The target is a YokE-like PH domain-containing protein from Tetragenococcus.

Target sequence: MNQSTKIENVINYVKAHDIDFTHSKYVLYGRTGATNASLFLFGGLGALSMKQYIMVLGENYLTLILLSMSGDFKESFTTISYDDIFDISFKKGLITNLFIFHTDNEKIKIRCNKKVIGMHWQSTNMDSCLNHPAIAKYV

Starting minibinder sequence: MSTESDDEARARLRLTRREIREAIRFLGRNLAELEADAEEVDSPDDLEDIREDLPYIKRDLAIVAALV

Predicted structure:
């Protein structure tokens, strides 16, 4: 059962972990290659570099919630202060869009599908996220 | 000396049959998406962003293949 396909489950996860959250329109599914984020799975495919996430744009922080390969929430998430981001690149592709967050230590690439089967919010929320104050000033 | 490499980490993974199939589907989808996006690349920088992802997909496929 894919927990992350239901926005209510995302909201419940956010509340349970006290994640910086303002509105469900600032939630996106995405994936990335290896990051330096401290993300760890108990058993299974934790060593794989390709990960999938729910990205949450809060008031002060961007949060990446780790998903299992089946789309269930893991107990691992990474927060990034907007204060640590000095530039954001946004690149359109045929079926995905690419966010690149430039920080002092690394670039963090999140590839977000324009549409995701079962996540009917993805395309609408893409537009909302591009208008988020922390994103819009760079893109 | 290199026996402490990523290969050893891959060997220590314990995968269920379901997790392996889900990983294959995930990586296959990622590769197909990169292929599709590569057809619309307009600049060398955009091509490089796609090229940067390929080694990770290749590595991860090798990890999964070693476990099946």
């Amino acid at each position: 059962m894919n927990q992350s396909t239901k926005i209510e489950n995302v909201i419940n996860y956010v509340k349970a972990h006290d994640i910086d959250f303002t509105h469900s329109k600032y939630v996106l599914y995405g994936r990335t290659g290896a990051t330096n984020a401290s993300l760890f799975l108990f058993g299974g495919l934790g060593a794989l570099s390709m990960k999938q996430y729910i990205m949450v744009l809060g008031e002060n922080y961007l949060t990446l919630i780790l998903l299992s390969m089946s789309g269930d929430f893991k107990e691992s998430f990474t927060t990034i202060s907007y204060d640590d981001i000095f530039d954001i690149s946004f690149k359109k592709g045929l079926i995905t869009n690419l966010f690149i967050f430039h920080t002092d230590n690394e670039k963090i690439k999140i590839r977000c599908n324009k549409k995701v089967i079962g996540m009917h919010w993805q395309s609408t929320n893409m537009d909302s996220c591009l208008n988020h104050p922390a994103i819009a000033k760079y893109v | 000396m290199s026996t402490e490499s990523d290969d050893e980490a891959r060997a220590r993974l314990r995968l269920t049959r379901r997790e392996i199939r889900e990983a294959i589907r995930f990586l296959g989808r990622n590769l197909a998406e990169l292929e599709a996006d590569a057809e619309e690349v307009d600049s060398p920088d955009d091509l490089e962003d796609i090229r940067e992802d390929l080694p990770y997909i290749k590595r991860d496929l090798a990890i999964v293949a070693a476990l099946v």

All structures and changes in binding described here come from computation, not from measurement.

## Step 1: Ala38

Changing alanine 38 to glutamate, in the binder's second helix, gives a better predicted binder. The starting design cannot be placed on the target with confidence, so there are no earlier contacts to compare. Glu38 makes no lasting contact with the target either, which leaves the gain unexplained by the interface. This variant becomes the parent, the best design so far and the basis for the next substitution.

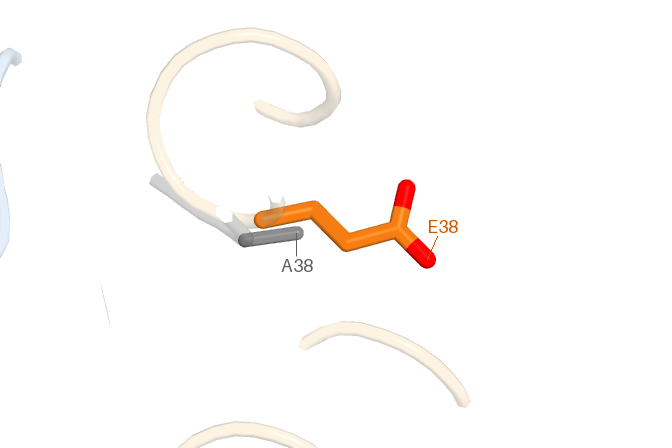
Alanine 38 to glutamate, with no target residue near enough to draw; close-ups show the old side chain in gray, the new one in orange and target residues in blue. Here and below, any dashes link polar atoms that lie close in one sampled model; a bond that most other predictions lack is treated as absent in the text.

## Step 2: Glu19

With glutamate 19 to threonine, in helix 2, predicted affinity decreases. Glu19 only grazes the target's Met69, whereas Thr19 rests against the target's Leu45. The change also reaches helix 3, where the binder's Asp49 gives up its salt bridge to target Lys109 and packs against target Lys91, while the binder's Asp53 pairs with Lys109. This reshuffling may cost more than the new contact supplies. The parent keeps Glu19.

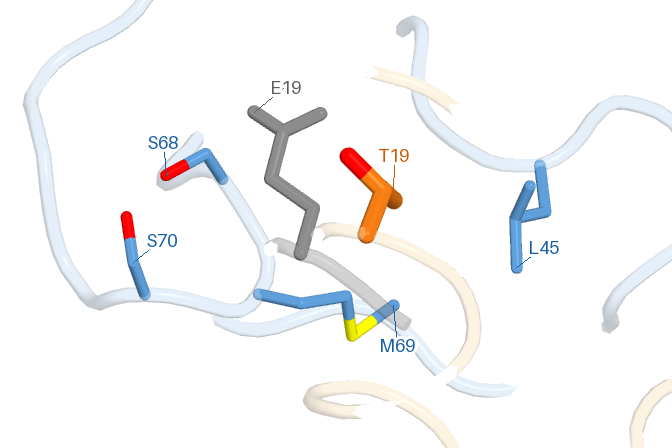
Glutamate 19 to threonine, beside target Leu45, Ser68, Met69 and Ser70.

## Step 3: Asp49 and Glu52

Aspartate 49 to asparagine and glutamate 52 to methionine, made together in helix 3, are predicted to be harmful. In the parent, Asp49 forms salt bridges with the target's Lys91 and Lys109, and Glu52 also pairs with Lys109. Asn49 still lies against target Leu98 and hydrogen-bonds to Lys109, but Met52 hardly reaches that lysine.

A new hydrogen bond from the binder's Arg59 to the backbone of target Ala47 does not make up the difference. Removing negative charge opposite these lysines is the likely cost, though the two substitutions cannot be judged separately. Neither is kept.

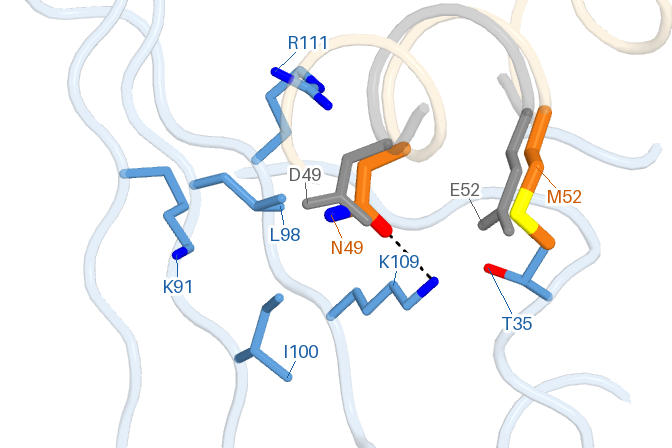
Aspartate 49 to asparagine and glutamate 52 to methionine, near target Lys91, Leu98, Lys109 and Arg111.

## Step 4: Asp60

Replacing aspartate 60 with glycine, in helix 3, yields a poorer predicted binder. Asp60 sits against Leu48 and Ser49 in a target loop and hydrogen-bonds to the backbone of target Ser49 and Met50. With glycine, no reliable binding arrangement emerges. A carboxylate is a good acceptor for exposed backbone NH groups, so the substitution probably removes an anchor, and glycine may also loosen the helix. Asp60 stays.

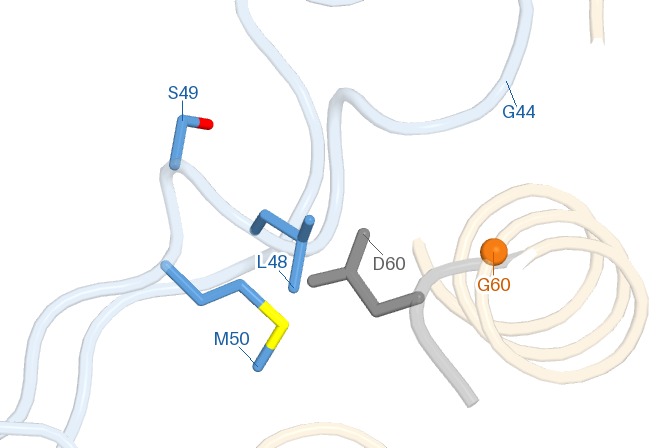
Aspartate 60 to glycine, next to target Leu48, Ser49 and Met50.

## Step 5: Asp53

Predicted affinity increases when aspartate 53 is changed to glutamate in helix 3. Asp53 touches the target's Gly33 and forms a salt bridge with its Arg111. Glu53 keeps both, adds packing against target Ala34 and Arg111, and pairs with target Arg31, which the binder's Glu33 releases. The extra methylene seems to carry the same charge to a better spot between the arginines. Glu53 joins the parent.

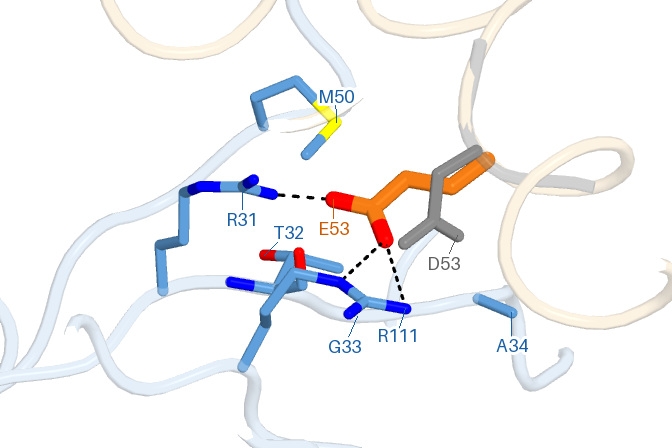
Aspartate 53 to glutamate, among target Arg31, Gly33, Ala34 and Arg111.

## Step 6: Ala23

Alanine 23 to tryptophan, in helix 2, is predicted to be harmless but no real help. Ala23 contacts the target's Met69, and the much larger indole reaches target Leu48 as well. Meanwhile, the binder's Glu22 loses touch with target Ser70, and its Phe26 with target Arg31. The gains and losses appear to cancel, and the parent retains alanine.

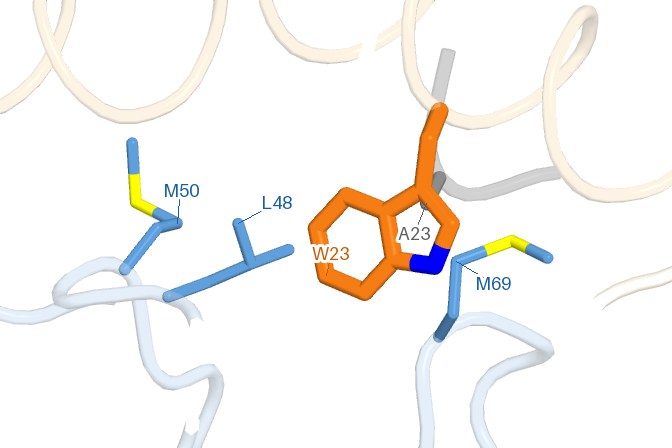
Alanine 23 to tryptophan, facing target Leu48, Met50 and Met69.

## Step 7: Leu27

The variant with leucine 27 changed to tyrosine, in helix 2, is expected to be a weaker binder. Leu27 nestles against the target's Met50. Tyr27 keeps that contact, hydrogen-bonds to the Met50 backbone and reaches target Met69, while the binder's Asp60 gains a hydrogen bond to target Ser49. These added contacts do not explain a loss. Possibly the rigid, partly polar ring fits among the methionines less comfortably than leucine, which is retained.

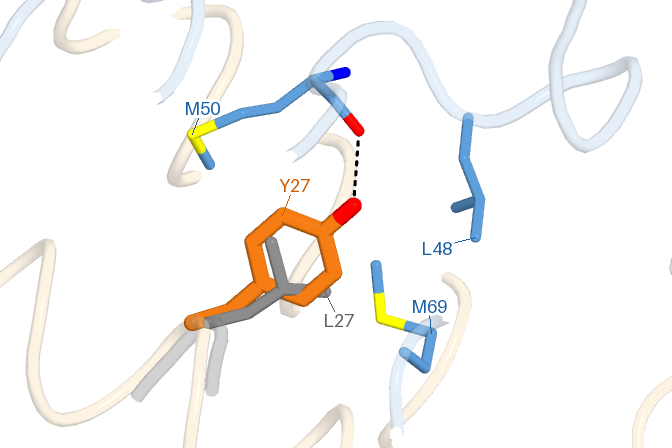
Leucine 27 to tyrosine, with target Leu48, Met50 and Met69.

## Step 8: Glu22 and Tyr56

For glutamate 22 to alanine in helix 2, combined with tyrosine 56 to isoleucine in helix 3, the predicted effect is positive. Glu22 contacts the target's Ser70, and Ala22 contacts both Ser70 and Met69. Tyr56 lies against target Thr35 and Ser49, whereas Ile56 meets target Met50. The salt bridge to target Arg31 passes from the binder's Glu53 back to its Glu33.

Each new side chain is nonpolar and finds a methionine, so better hydrophobic packing is a plausible reason. Neither can be credited alone, and both are carried forward.

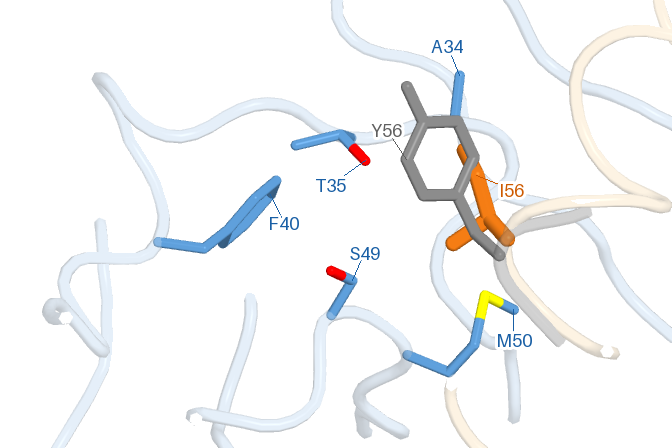
Tyrosine 56 to isoleucine, near target Ala34, Thr35, Ser49 and Met50.

## Step 9: Ile57

Shortening isoleucine 57 to valine, in helix 3, makes a far poorer predicted binder. Ile57 packs against the target's Met50, and with valine the binder can no longer be confidently positioned. Only one carbon is removed, which suggests that the fit here, against the target or within the binder, is very exact. The parent keeps isoleucine.

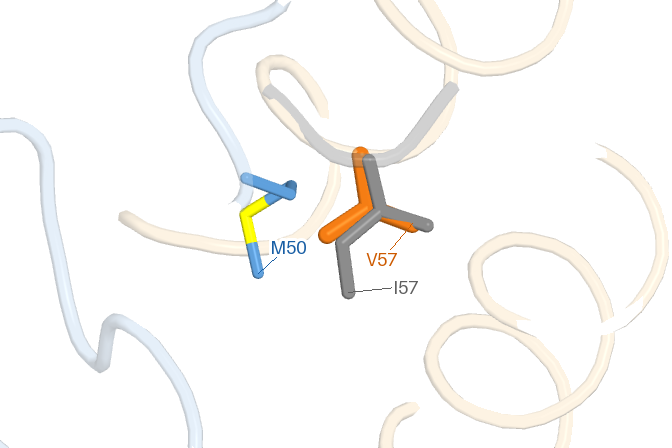
Isoleucine 57 to valine beside target Met50, with the variant superimposed on the parent's pose.

## Step 10: Asp45

Aspartate 45 to glutamate, in helix 3, leaves predicted affinity about the same. Both side chains merely brush the target's Lys91, although the binder's Glu53 picks up a contact with target Ala34. Lengthening an acid apparently achieves little when it still forms no salt bridge. The substitution is not adopted.

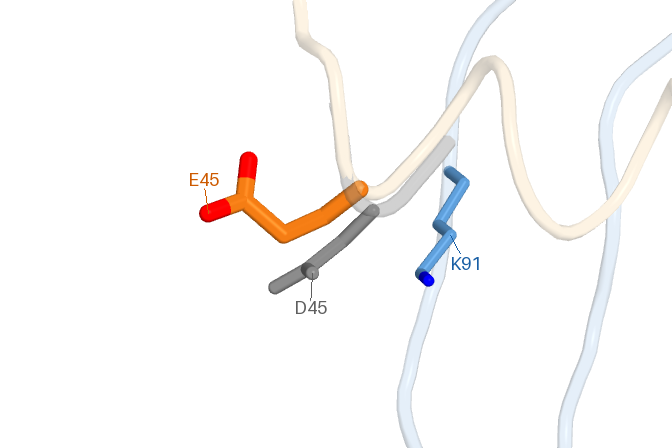
Aspartate 45 to glutamate, near target Lys91.

## Step 11: Asp37 and Ile63

Predicted affinity decreases sharply with aspartate 37 to valine in helix 2 and isoleucine 63 to tyrosine in helix 3. Asp37 fits against the target loop of Gly93, Leu94 and Ile95. It hydrogen-bonds to the backbone of target Leu94, Ile95 and Thr96, and to the Thr96 side chain. Valine cannot make these bonds and holds no steady contact. Tyr63 preserves the packing of Ile63 on target Leu48 and adds a hydrogen bond to the backbone of target Gly44.

Elsewhere, the binder's Leu34 and Glu53 stop packing on target Arg111, and its Asp46 on target Lys91. The binder's Arg18 gains a salt bridge to target Asp72, and its Glu19 gains hydrogen bonds to target Ser68 and the Met69 backbone. Losing the Asp37 network is the likeliest cause of the drop, but the paired substitutions cannot prove it. Both are discarded.

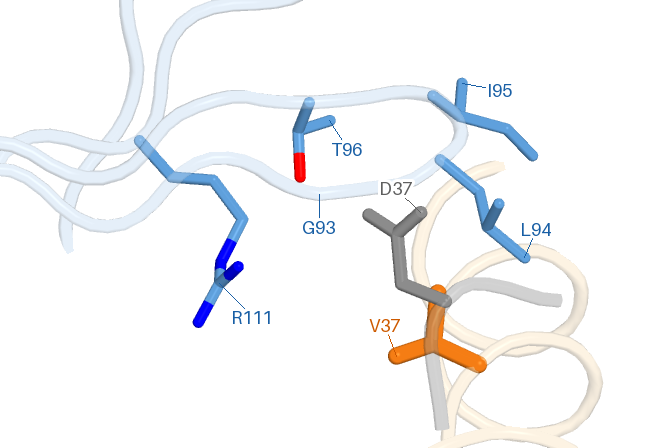
Aspartate 37 to valine, at target Gly93, Leu94, Ile95 and Thr96.

## Step 12: Asn30

Asparagine 30 to threonine, in helix 2, is predicted to be helpful. Both residues lie against the target's Arg31, but that arginine now pairs with the binder's Glu53 instead of its Glu33. The branched threonine may seat the arginine more favorably. The switch of partners is not a sufficient explanation, since the opposite switch accompanies the gain in step 8. Thr30 enters the parent.

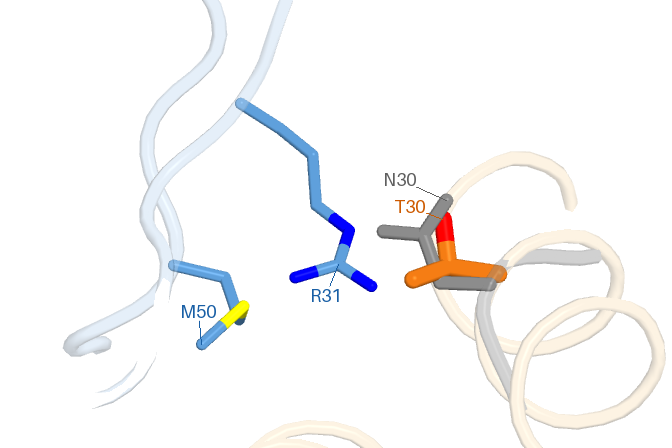
Asparagine 30 to threonine, with target Arg31 and Met50.

## Step 13: Thr16

The predicted effect of threonine 16 to phenylalanine, in the binder loop before helix 2, is neutral. Neither residue makes sustained contact with the target. The binder's nearby Glu19 gains hydrogen bonds to target Ser68 and the Met69 backbone and packs against Met69, yet this brings no clear benefit. The parent is unchanged.

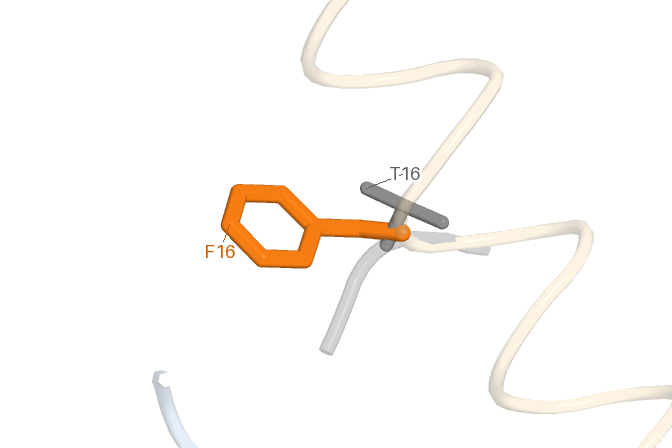
Threonine 16 to phenylalanine, with no target residue close enough to show.

## Step 14: Asp45

Changing aspartate 45 to serine gives a design expected to bind about as well as the parent. Ser45 hydrogen-bonds to the target's Lys91, which Asp45 only skims. Since aspartate, glutamate and serine perform alike, this position seems peripheral, needing neither charge nor length. Aspartate remains.

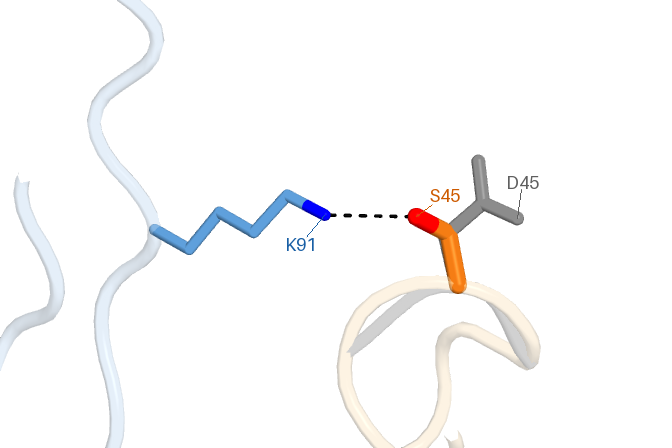
Aspartate 45 to serine, beside target Lys91.

## Step 15: Glu40

Trimming glutamate 40 to alanine, in helix 2, is predicted to be harmless. Both residues rest against the target's Leu94. A leucine side chain offers nothing to a carboxylate, so the part of glutamate nearest the backbone probably supplies the useful contact. With no clear gain, the parent keeps Glu40.

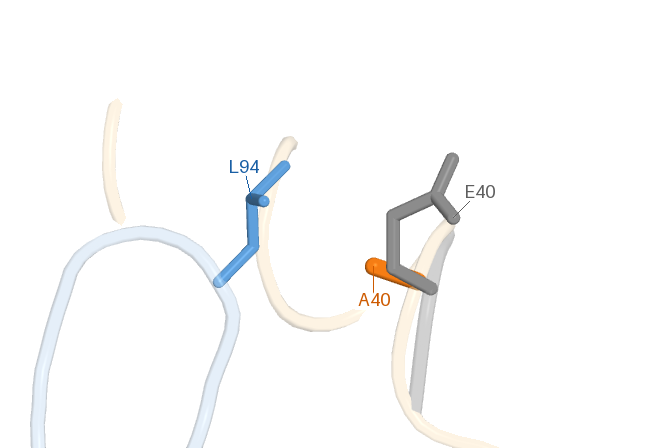
Glutamate 40 to alanine, against target Leu94.

## Step 16: Leu54

With leucine 54 changed to isoleucine, in helix 3, the design is expected to be a much weaker binder. Leu54 has no stable contact with the target, yet the variant has no dependable placement, so interface contacts cannot explain the result. Isoleucine branches closer to the backbone and may disturb the helix or its packing within the binder. Leu54 is retained.

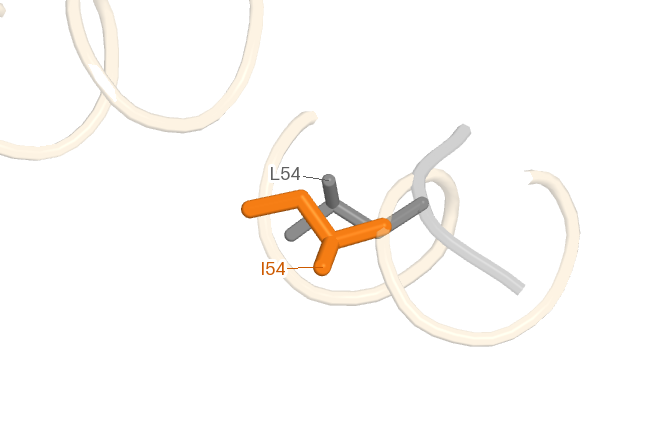
Leucine 54 to isoleucine, overlaid on the parent's pose, with no target residue near enough to draw.

## Step 17: Ile57

Isoleucine 57 to tryptophan has a strongly negative predicted effect. Trp57 still meets the target's Met50 and also reaches its Thr32, but the binder shifts on the target. The binder's Ala22 loses target Met69 and Ser70, and its Phe26 loses target Arg31. Together with the valine result, this suggests a site that fits isoleucine closely and copes badly with either less or more bulk. Isoleucine stays.

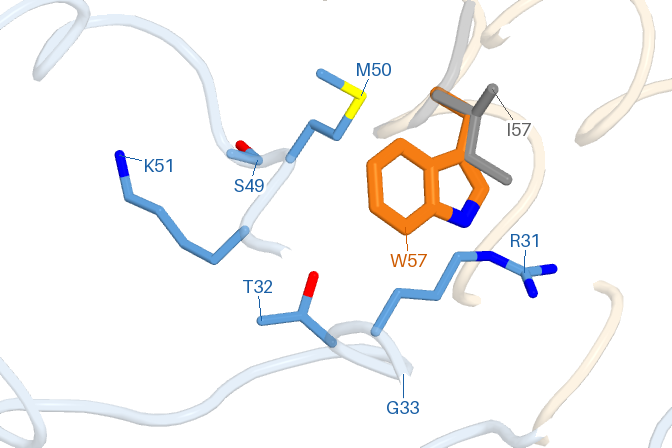
Isoleucine 57 to tryptophan, surrounded by target Arg31, Thr32, Gly33 and Met50.

## Step 18: Arg12

Predicted affinity hardly changes with arginine 12 to glycine, in helix 1. Arg12 has only glancing contact with the target's Leu45 and Gly46, and Gly12 has none that persists. So marginal a contact is apparently dispensable. The substitution is not taken up.

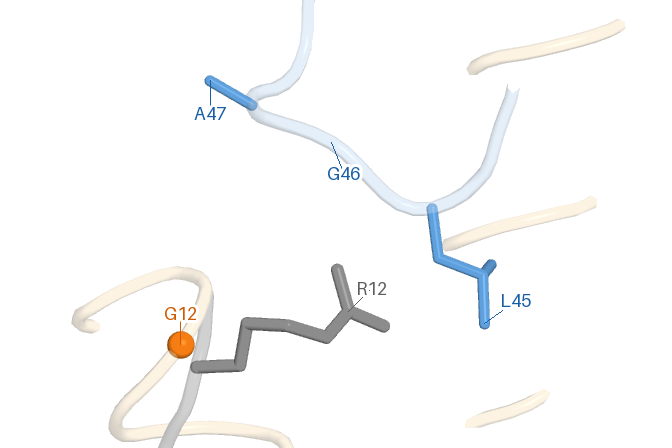
Arginine 12 to glycine, near target Leu45, Gly46 and Ala47.

## The final design and what the target wants

The best design is the one from step 12, carrying Ala22, Thr30, Glu38, Glu53 and Ile56. It is a far better predicted binder than the start, and its interface is modelled with confidence.

Final sequence: MSTESDDEARARLRLTRREIRAAIRFLGRTLAELEADEEEVDSPDDLEDIREELPIIKRDLAIVAALV

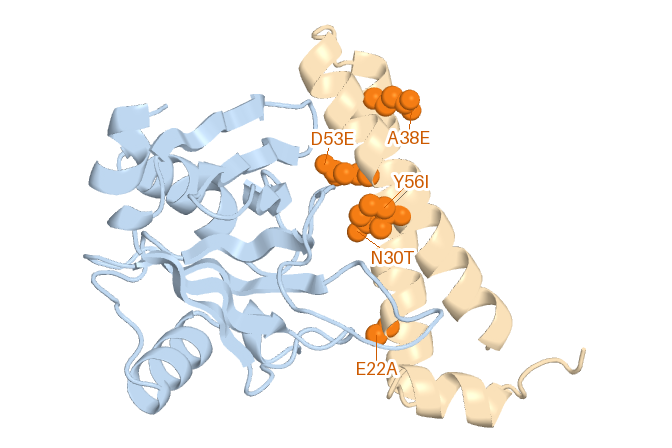
The final complex, with the target in pale blue, the binder in pale orange and side chains that differ from the start as orange spheres.

The predictions favor a binder that covers the target's Leu48, Met50 and Met69 with well-fitted nonpolar side chains. The binder's Leu27, Ile56 and Ile57 meet Met50; its Ala22, Ala23 and Phe26 meet Met69; and its Leu13, Ile63 and Val64 meet Leu48. Larger aromatic residues bring no predicted gain at position 23 and a loss at 27 and 57, and even valine is poorly tolerated at 57.

The target's basic residues call for acidic partners on helix 3. Binder Asp46, Asp49 and Glu52 face target Lys91 and Lys109, while binder position 53 favors glutamate, which spans target Arg31 and Arg111, with the binder's Thr30 alongside Arg31. The binder's Asp37 and Asp60 appear to act as anchors by hydrogen-bonding to the target backbone, at Leu94 to Thr96 and at Ser49 and Met50 respectively.

Binder positions 12, 16, 40 and 45 accept the substitutions tried. The predictions argue against removing the anchoring aspartates, neutralizing Asp49 and Glu52 together, or putting threonine at binder position 19. They also favor keeping the binder's Glu38 and Leu54, which matter without steadily touching the target.